Client: The target is a BTB/POZ protein from Gigasporaceae, possibly just one domain: MDELLEHVKNTVIKNEIDDEIIILNVGGVKFETTRKTLIAHPETTLGKLFDSKNSEALKPIHPNGNEYFIDRNGHAFYCILEYYRTGEVLWSDDIKSKEFPVSKHALELEIEYFKIPIHSEKRVARNLQQSVTVIDKFCDGLIRFINEAINRFVMKVNVTYRSYGALSGVSPFDNYENGKWFVEFEKQGHGLLSNEKIVSAIEKRLKNHFPSIKVTTERGIDYITLTMEDYLDMDSLVDNL

My starting minibinder has 64 residues: PTLEEIMQMLEDSGGDEDKIDEVARLLAQFMYDNDDDDDDDEIEKIIMELNKYGHPWIIFFSPQ

Computed backbone of the complex, before any changes:
């Protein structure tokens, strides 16, 4: 009888503590949540700070109050708090307001600060996505350039990297803004056109837009040749001269 | 081959597509093997001649 009463008391006290409404003042932006929500992820910075067993527990602004100040980016904190609620950090363009935009980089800084567990696969995927973005922008520039080349009856184009800029802006098209539409590779991207796997990926991307394009490479040289001969309707052109 | 030899091969090509393609490849190898700024004026001349045969160039630069 006495053991059951003690158990009931301890359960009620714990539930009141866990259901406590907490106000997080993050850089002046206020969020309402519960202690239960925060401690559900005990491996994170907030899960540790609000754990009643933690000697380094965060203290409220006022004694016996429920508001806690956190000197961080409050506009990015919405995504952090949703992790405690859903188990996922959800990035959405809908949180991009014209008044207080939040970049993915700003969110990543907060993820690291709050020690939100991002699996190493997810971090590797973000780094890979950045590298893919550089290659995608390069391919988008090539696709635009190939369209220009076809419109100007150019049948072949040579593409290369040069490690220093003594030759500036050599372009076959005077009215094409000399390289302003191409994505430049980082220094670590030097030699991309000599890499067979990268060139194969570029060719596959280009063939999605130009199925008959031929991509010729020389192994070990940062150089490719694009052949667009099949996209020129020379018979129609001649007939209309 | 030297840039003078590459230019001579281009002049001797007579417009032969296979020879022009080889000249373009040799120039690309020369540019890959050599970082010397002193060659840039001659390289540009060869590129301009190659353009006459329909071999235009895109050169991307990355600052060192």
């Amino acid at each position: 009888m006495d053991e059951l009463l003690e158990h009931v008391k301890n359960t009620v006290i714990k539930n009141e503590i866990d259901d406590e409404i907490i106000i997080l003042n993050v850089g002046g932006v206020k969020f309402e949540t519960t202690r239960k929500t925060l401690i559900a992820h005990p491996e994170t910075t907030l899960g540790k700070l609000f754990d009643s067993k933690n000697s380094e527990a965060l203290k409220p602004i006022h004694p016996n109050g429920n508001e806690y100040f956190i000197d961080r980016n409050g506009h990015a904190f919405y995504c952090i708090l949703e992790y405690y609620r859903t188990g996922e950090v959800l990035w959405s363009d809908d949180i991009k307001s014209k008044e207080f935009p939040v970049s993915k980089h700003a969110l990543e800084l907060e993820i690291e600060y709050f020690k939100i567990p991002i699996h190493s696969e997810k971090r590797v995927a973000r780094n890979l996505q950045q590298s893919v973005t550089v290659i995608d922008k390069f391919c988008d520039g090539l696709i635009r350039f190939i369209n220009e080349a076809i419109n100007r009856f150019v049948m072949k184009v040579n593409v290369t990297y040069r490690s220093y800029g003594a030759l500036s802006g050599v372009s076959p098209f005077d009215n094409y803004e000399n390289g302003k539409w191409f994505v430049e590779f980082e220094k670590q991207g030097h030699g991309l056109l000599s890499n067979e796997k990268i060139v194969s990926a570029i060719e596959k991307r280009l063939k999605n837009h130009f199925p008959s394009i031929k991509v010729t490479t020389e192994r070990g040289i940062d150089y490719i040749t694009l052949t667009m001969e099949d996209y020129l309707d020379m018979d129609s052109l001649v007939d209309n001269l | 081959p030297t840039l003078e030899e590459i230019m001579q091969m281009l002049e001797d090509s007579g417009g032969d597509e296979d020879k022009i393609d080889e000249v373009a490849r040799l120039l690309a190898q020369f540019m890959y093997d050599n970082d010397d700024d002193d060659d840039d004026d001659e390289i540009e001349k060869i590129i301009m001649e190659l353009n006459k045969y329909g071999h235009p160039w895109i050169i991307f630069f990355s600052p060192q």

What does the site look like?

Consultant: The binder's strand pairs with the target's strand from Asn158 to Arg162, near a hydrophobic patch that includes Phe138, Phe145 and Phe182. Binder helices lie alongside, with Asp21 and Asp40 forming salt bridges to target Lys156 and Arg162. Residues numbered above 64 always belong to the target. Every structure and binding verdict here is computed, not measured.

Client: Evaluate Trp57 to Phe with Ile58 to Ala: better, worse or equivalent?

Consultant: A far worse binder, as predicted. In the starting design, Trp57 rests against target Asn158, Thr160 and Tyr223, while Ile58 reaches Phe145, Val157 and Val159. The variant has no reliable placement, but alanine probably leaves that hydrophobic patch underfilled.

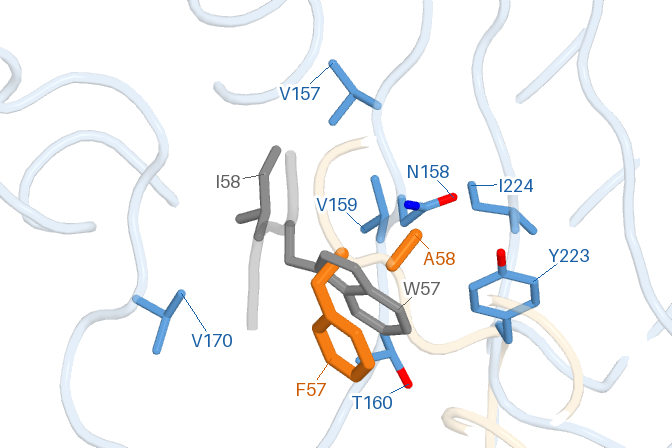
Ile58 to Ala and Trp57 to Phe on the earlier pose near Val157, Val159 and Tyr223, with old side chains gray, new ones orange and target residues blue. Dashes in these pictures mark polar contacts in a single prediction; only those that persist from model to model count as bonds in the text.

Client: Do you estimate that Ala24 to Leu with Ala28 to Phe strengthens, weakens or preserves binding?

Consultant: Weakens it greatly, by this estimate. Both alanines sit on the binder's second helix, Ala28 against target Tyr223 and Ala24 grazing it. The new pose is uncertain; the larger side chains may simply not fit.

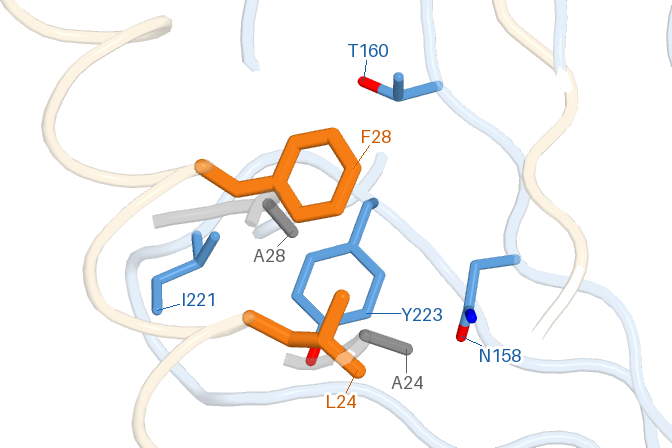
Ala24 to Leu and Ala28 to Phe near target Asn158 and Tyr223.

Client: What happens to binding with Tyr32 to Val and Asn34 to Val?

Consultant: It likely goes down. Tyr32 leans on target Ile221 and Asp222, and loop residue Asn34 only brushes Arg162. No dependable pose emerges, though valine's shorter reach and poor helix propensity could matter at 32.

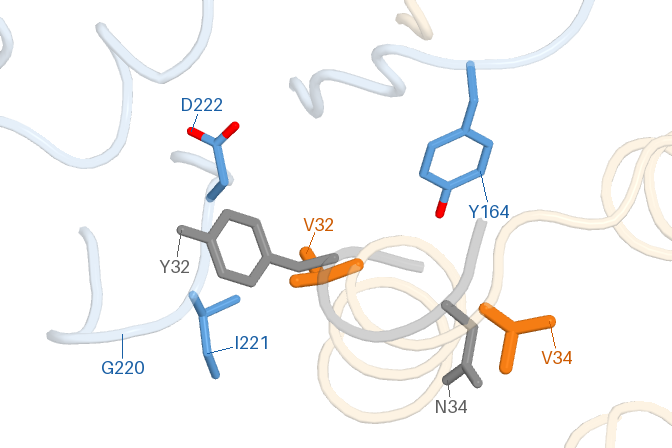
Tyr32 to Val and Asn34 to Val near target Tyr164, Ile221 and Asp222.

Client: How do you rate His55 to Gln with Phe60 to His?

Consultant: A worse binder, by prediction. His55 has little target contact, whereas Phe60 nestles among Phe138, Val159, Tyr161 and Phe182. The variant's placement is unclear, but polar histidine plausibly suits those greasy surroundings poorly.

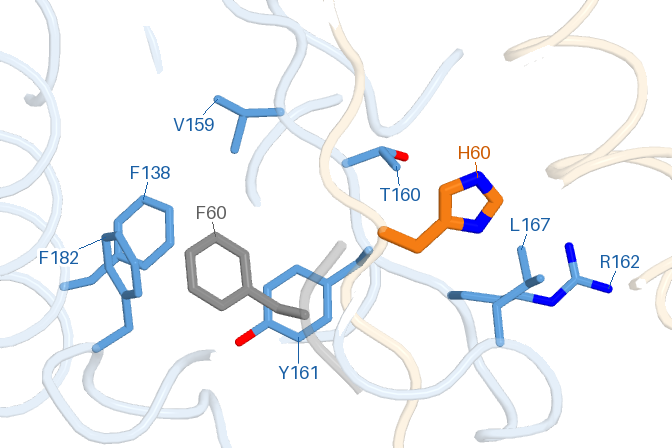
Phe60 to His on the earlier pose, among target Phe138, Tyr161 and Phe182.

Client: What is your estimate for Gly54 to Asp with Phe60 to Leu?

Consultant: Much weaker predicted binding, with no trustworthy pose. Leucine is hydrophobic but may not fill Phe60's aromatic pocket. Alternatively, the loop beside target Lys156 may need glycine's flexibility at 54.

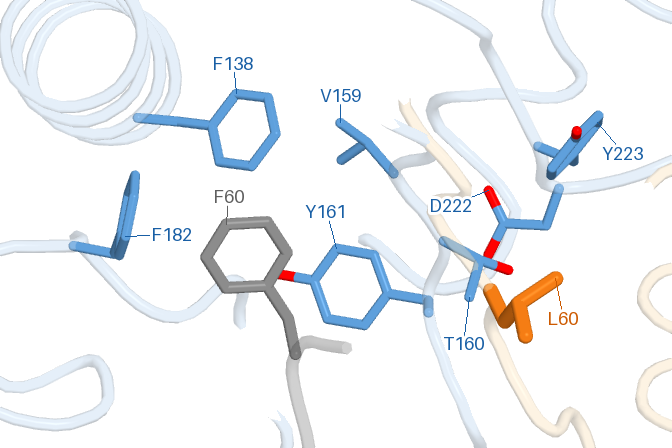
Phe60 to Leu on the earlier pose, near target Phe138, Val159 and Phe182.

Client: Where does binding go with Ile58 to Gly and Ile59 to Leu?

Consultant: Likely far down, and the model cannot settle on a placement. Ile59 originally touches target Thr160 and Val170. Both changes remove beta-branched residues, which favor strands, and glycine offers Phe145 no side chain.

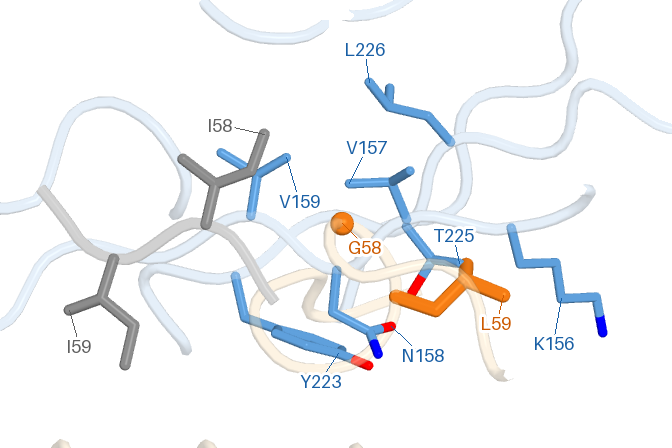
Ile58 to Gly and Ile59 to Leu on the earlier pose, near target Val157, Asn158 and Val159.

Client: Evaluate Trp57 to Phe with Ile58 to Phe.

Consultant: Far worse in the prediction, again without a credible pose. A ring at 58 may be too bulky between target Phe145, Val157 and Val159, though the change at 57 clouds the inference. The starting design remains the current lead.

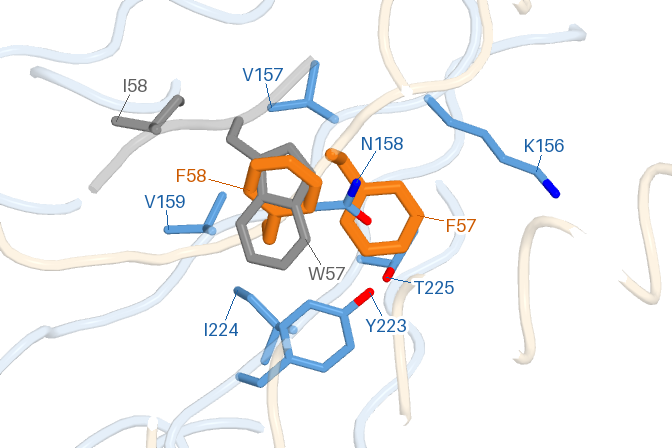
Trp57 and Ile58, each changed to Phe, on the earlier pose near target Val157, Val159 and Tyr223.

Client: Does Tyr32 to Phe with Pro56 to Val strengthen, weaken or preserve binding?

Consultant: Strengthens it, by this estimate, so this becomes the current lead. Phe32 stays against target Ile221. Val56 keeps proline's contact with Val154, adds Phe145 and Val157, and gains a backbone hydrogen bond with Lys156. Unlike proline, valine has a backbone NH to donate, which probably extends the strand pairing, though neither change is isolated.

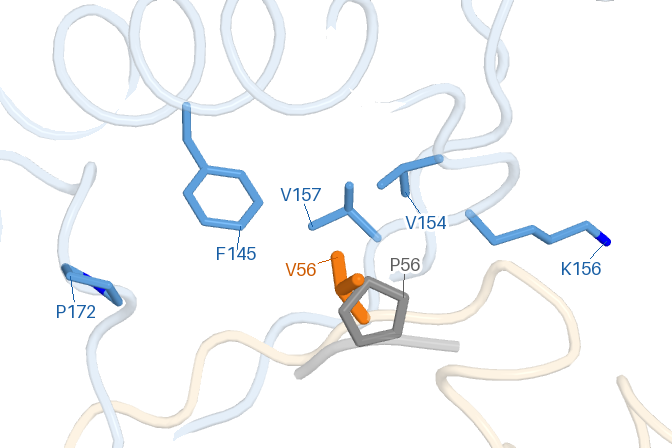
Pro56 to Val near target Phe145, Val154, Lys156 and Val157.

Client: What happens with Ile58 to Asn and Phe60 to Val?

Consultant: Binding likely drops sharply. The pose shifts, and both positions lose their hydrophobic contacts and original strand pairing. Asn58 instead hydrogen-bonds to target Asn158, and Val60's backbone to Val170, apparently poor compensation.

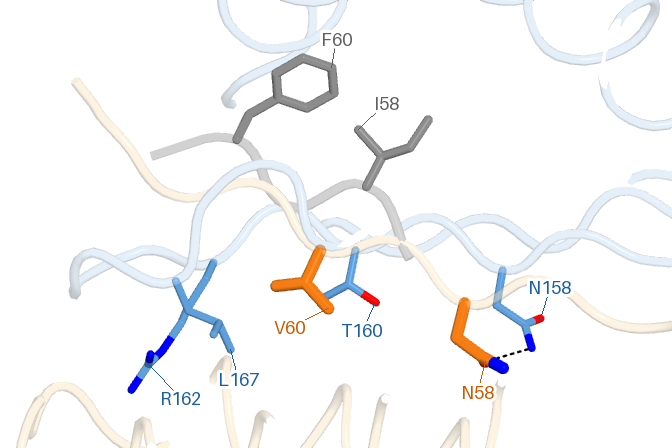
Ile58 to Asn and Phe60 to Val near target Asn158, Thr160 and Arg162, with the old binder laid onto the new pose.

Client: Is His55 to Tyr with Phe61 to Trp better, worse or equivalent?

Consultant: Predicted to be about equivalent, so the current lead stands. Tyr55 still touches target Lys156 but lacks histidine's hydrogen bond to Asn158. Trp61 gives up contacts with Arg162 and the following loop while its backbone bonds to Glu186. Gains and losses may cancel.

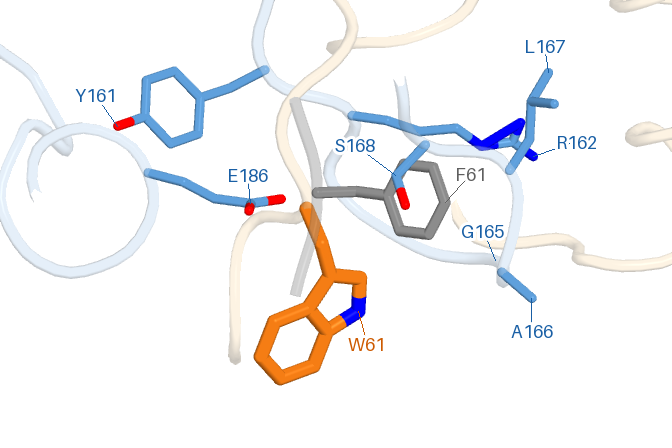
Phe61 to Trp near target Arg162, Leu167 and Glu186.

Client: Your best estimate for Ile58 to Ala with Ile59 to His?

Consultant: Binding weakens greatly, by this estimate, and no pose is convincing. Alanine again shortens the side chain facing target Phe145, while histidine replaces an isoleucine lying against Thr160, Arg162 and Leu167. Either could be responsible.

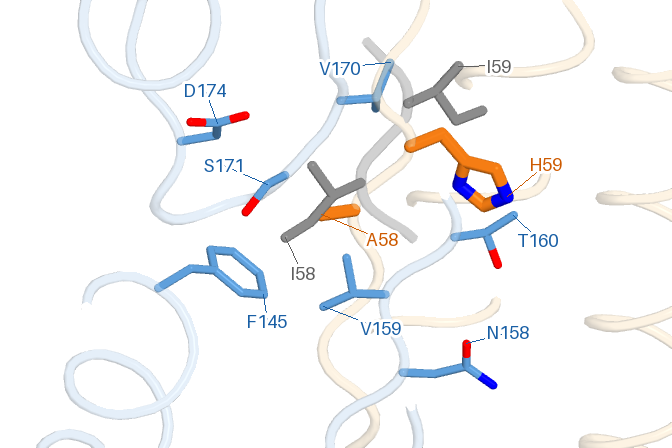
Ile58 to Ala and Ile59 to His near target Phe145, Val159 and Thr160.

Client: What becomes of binding with His55 to Gln and Phe61 to Leu?

Consultant: It likely goes up, and both changes enter the current lead. Gln55 preserves histidine's contact with target Lys156 and hydrogen bond to Asn158. Leu61 keeps Arg162 and Ser168, trades Gly165 and Leu167 for Ala166, and gains a backbone hydrogen bond to Glu186. Leucine may fit this loop more comfortably. Gln55's presence here also suggests that His60 caused the earlier setback.

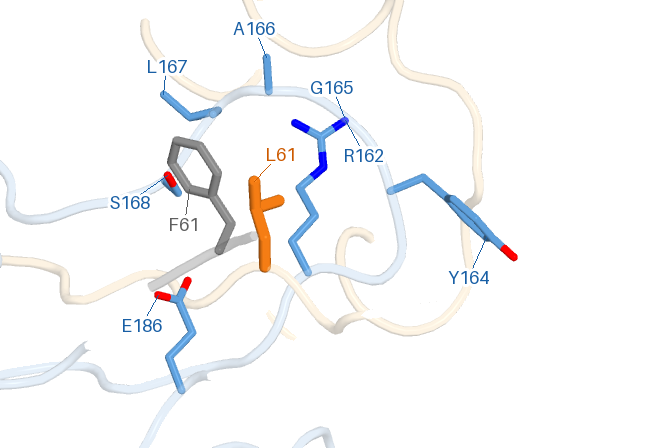
Phe61 to Leu near target Arg162, Ala166, Ser168 and Glu186.

Client: Evaluate Trp57 to Phe with Leu61 to Tyr.

Consultant: Roughly equivalent, as modelled, so neither is kept. Phe57 retains target Asn158 but loses Thr160 and Tyr223, while Tyr61 hydrogen-bonds to the backbone from Gly165 to Leu167, perhaps compensating. Since Phe57 is tolerable here, changing Ile58 probably drove its earlier pairings down.

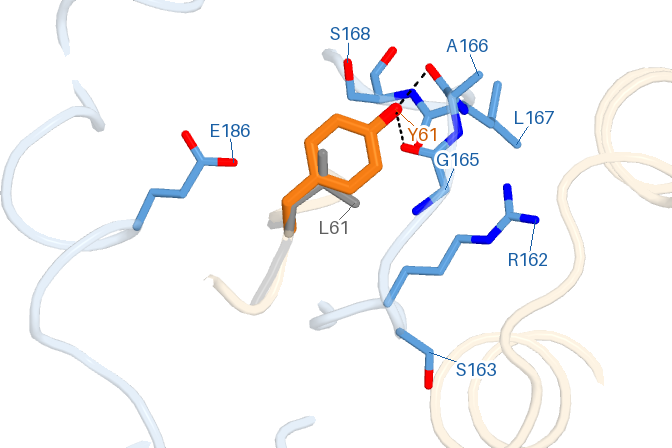
Leu61 to Tyr beside target Gly165, Ala166 and Leu167.

Client: How do you expect Asp39 to Tyr with Ser62 to Ala to affect binding?

Consultant: It strengthens, by this estimate, giving a new current lead. Ala62, just past the strand, keeps its backbone bond with target Arg162 and swaps His190 for Tyr161, whose ring may suit a methyl group. Asp39 only skims Arg162 and Tyr39 makes no lasting target contact, so the contacts don't explain any contribution from 39.

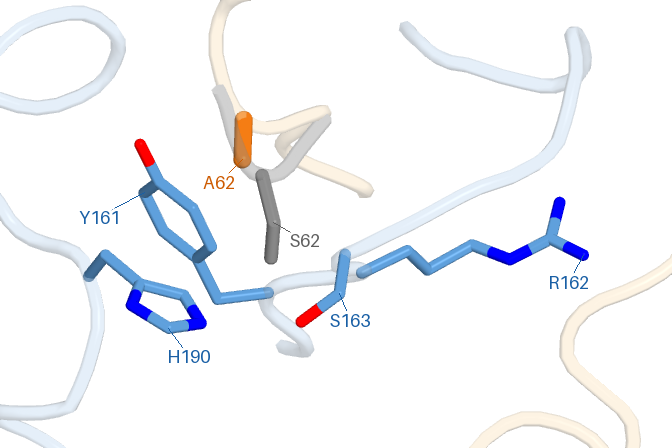
Ser62 to Ala near target Tyr161, Arg162 and His190.

Client: What happens with Tyr53 to Arg and Ile59 to Gly?

Consultant: Binding likely falls steeply. Position 53 scarcely meets the target either way. Gly59 loses isoleucine's close fit against Thr160, Arg162, Leu167 and Ser168, plus the backbone bond with Gly169, making it the likelier cause.

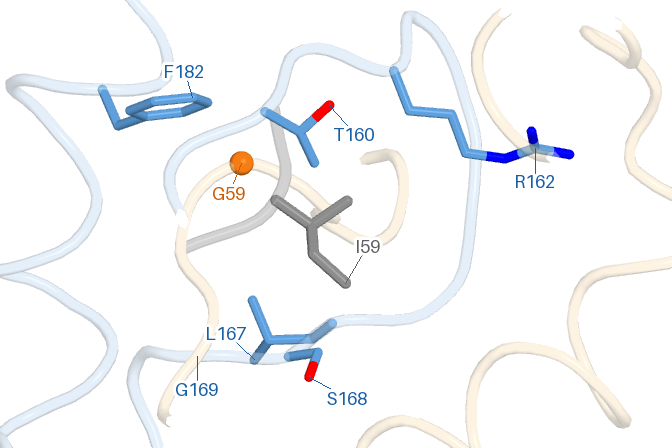
Ile59 to Gly near target Thr160, Arg162 and Leu167.

Client: Is Met31 to Tyr with Trp57 to Ser better, worse or equivalent?

Consultant: A worse binder, by prediction. Tyr31 keeps methionine's contacts with target Thr160 and Arg162. Ser57 retains the backbone bond with Ser171 but loses Asn158, Thr160 and Tyr223, suggesting that a ring is useful there.

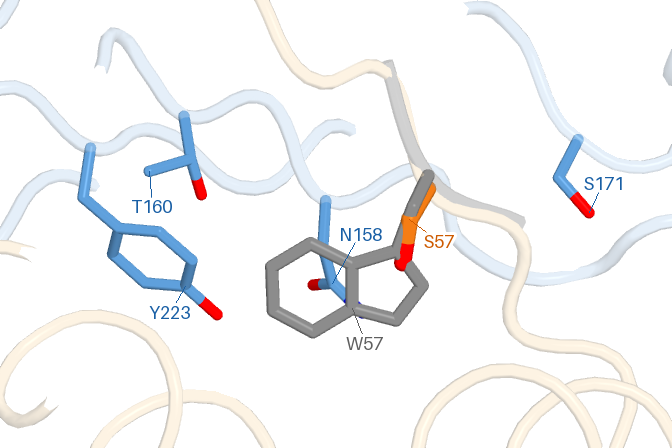
Trp57 to Ser near target Asn158, Thr160 and Tyr223.

Client: Which design is best overall?

Consultant: The current lead, with a confidently modelled interface and far better predicted binding than the start. It carries Tyr32 to Phe, Asp39 to Tyr, His55 to Gln, Pro56 to Val, Phe61 to Leu and Ser62 to Ala: PTLEEIMQMLEDSGGDEDKIDEVARLLAQFMFDNDDDDYDDEIEKIIMELNKYGQVWIIFLAPQ

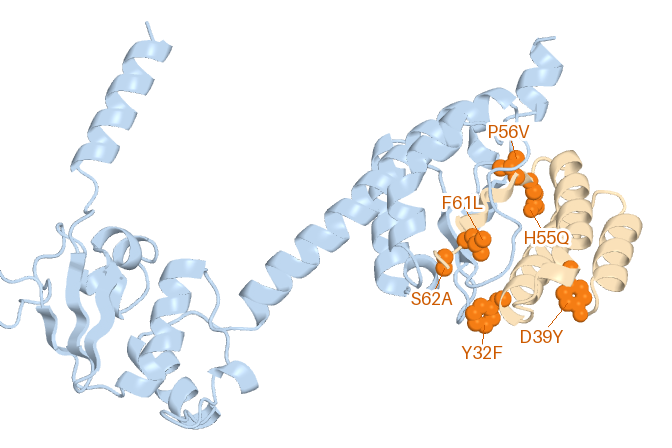
The final complex, target pale blue and binder pale orange, with changed side chains as orange spheres.

Client: So what does this target want from a binder?

Consultant: The predictions favor a strand paired along target Lys156 to Arg162, with beta-branched hydrophobic residues at binder positions 56, 58 and 59, an aromatic at 57, and phenylalanine at 60. Val56 and Ile58 cover target Phe145, while Phe60 reaches Phe138 and Phe182.

Around that core, they favor glutamine at 55, leucine or tyrosine at 61, alanine at 62 and phenylalanine at 32. The best design also retains Asp21, Arg25 and Asp40 opposite target Lys156, Glu218 and Arg162.

They argue against replacing Ile58, Ile59 or Phe60, putting serine at 57, or enlarging Ala24 and Ala28 together. Because every round pairs changes, each single-position preference remains an inference.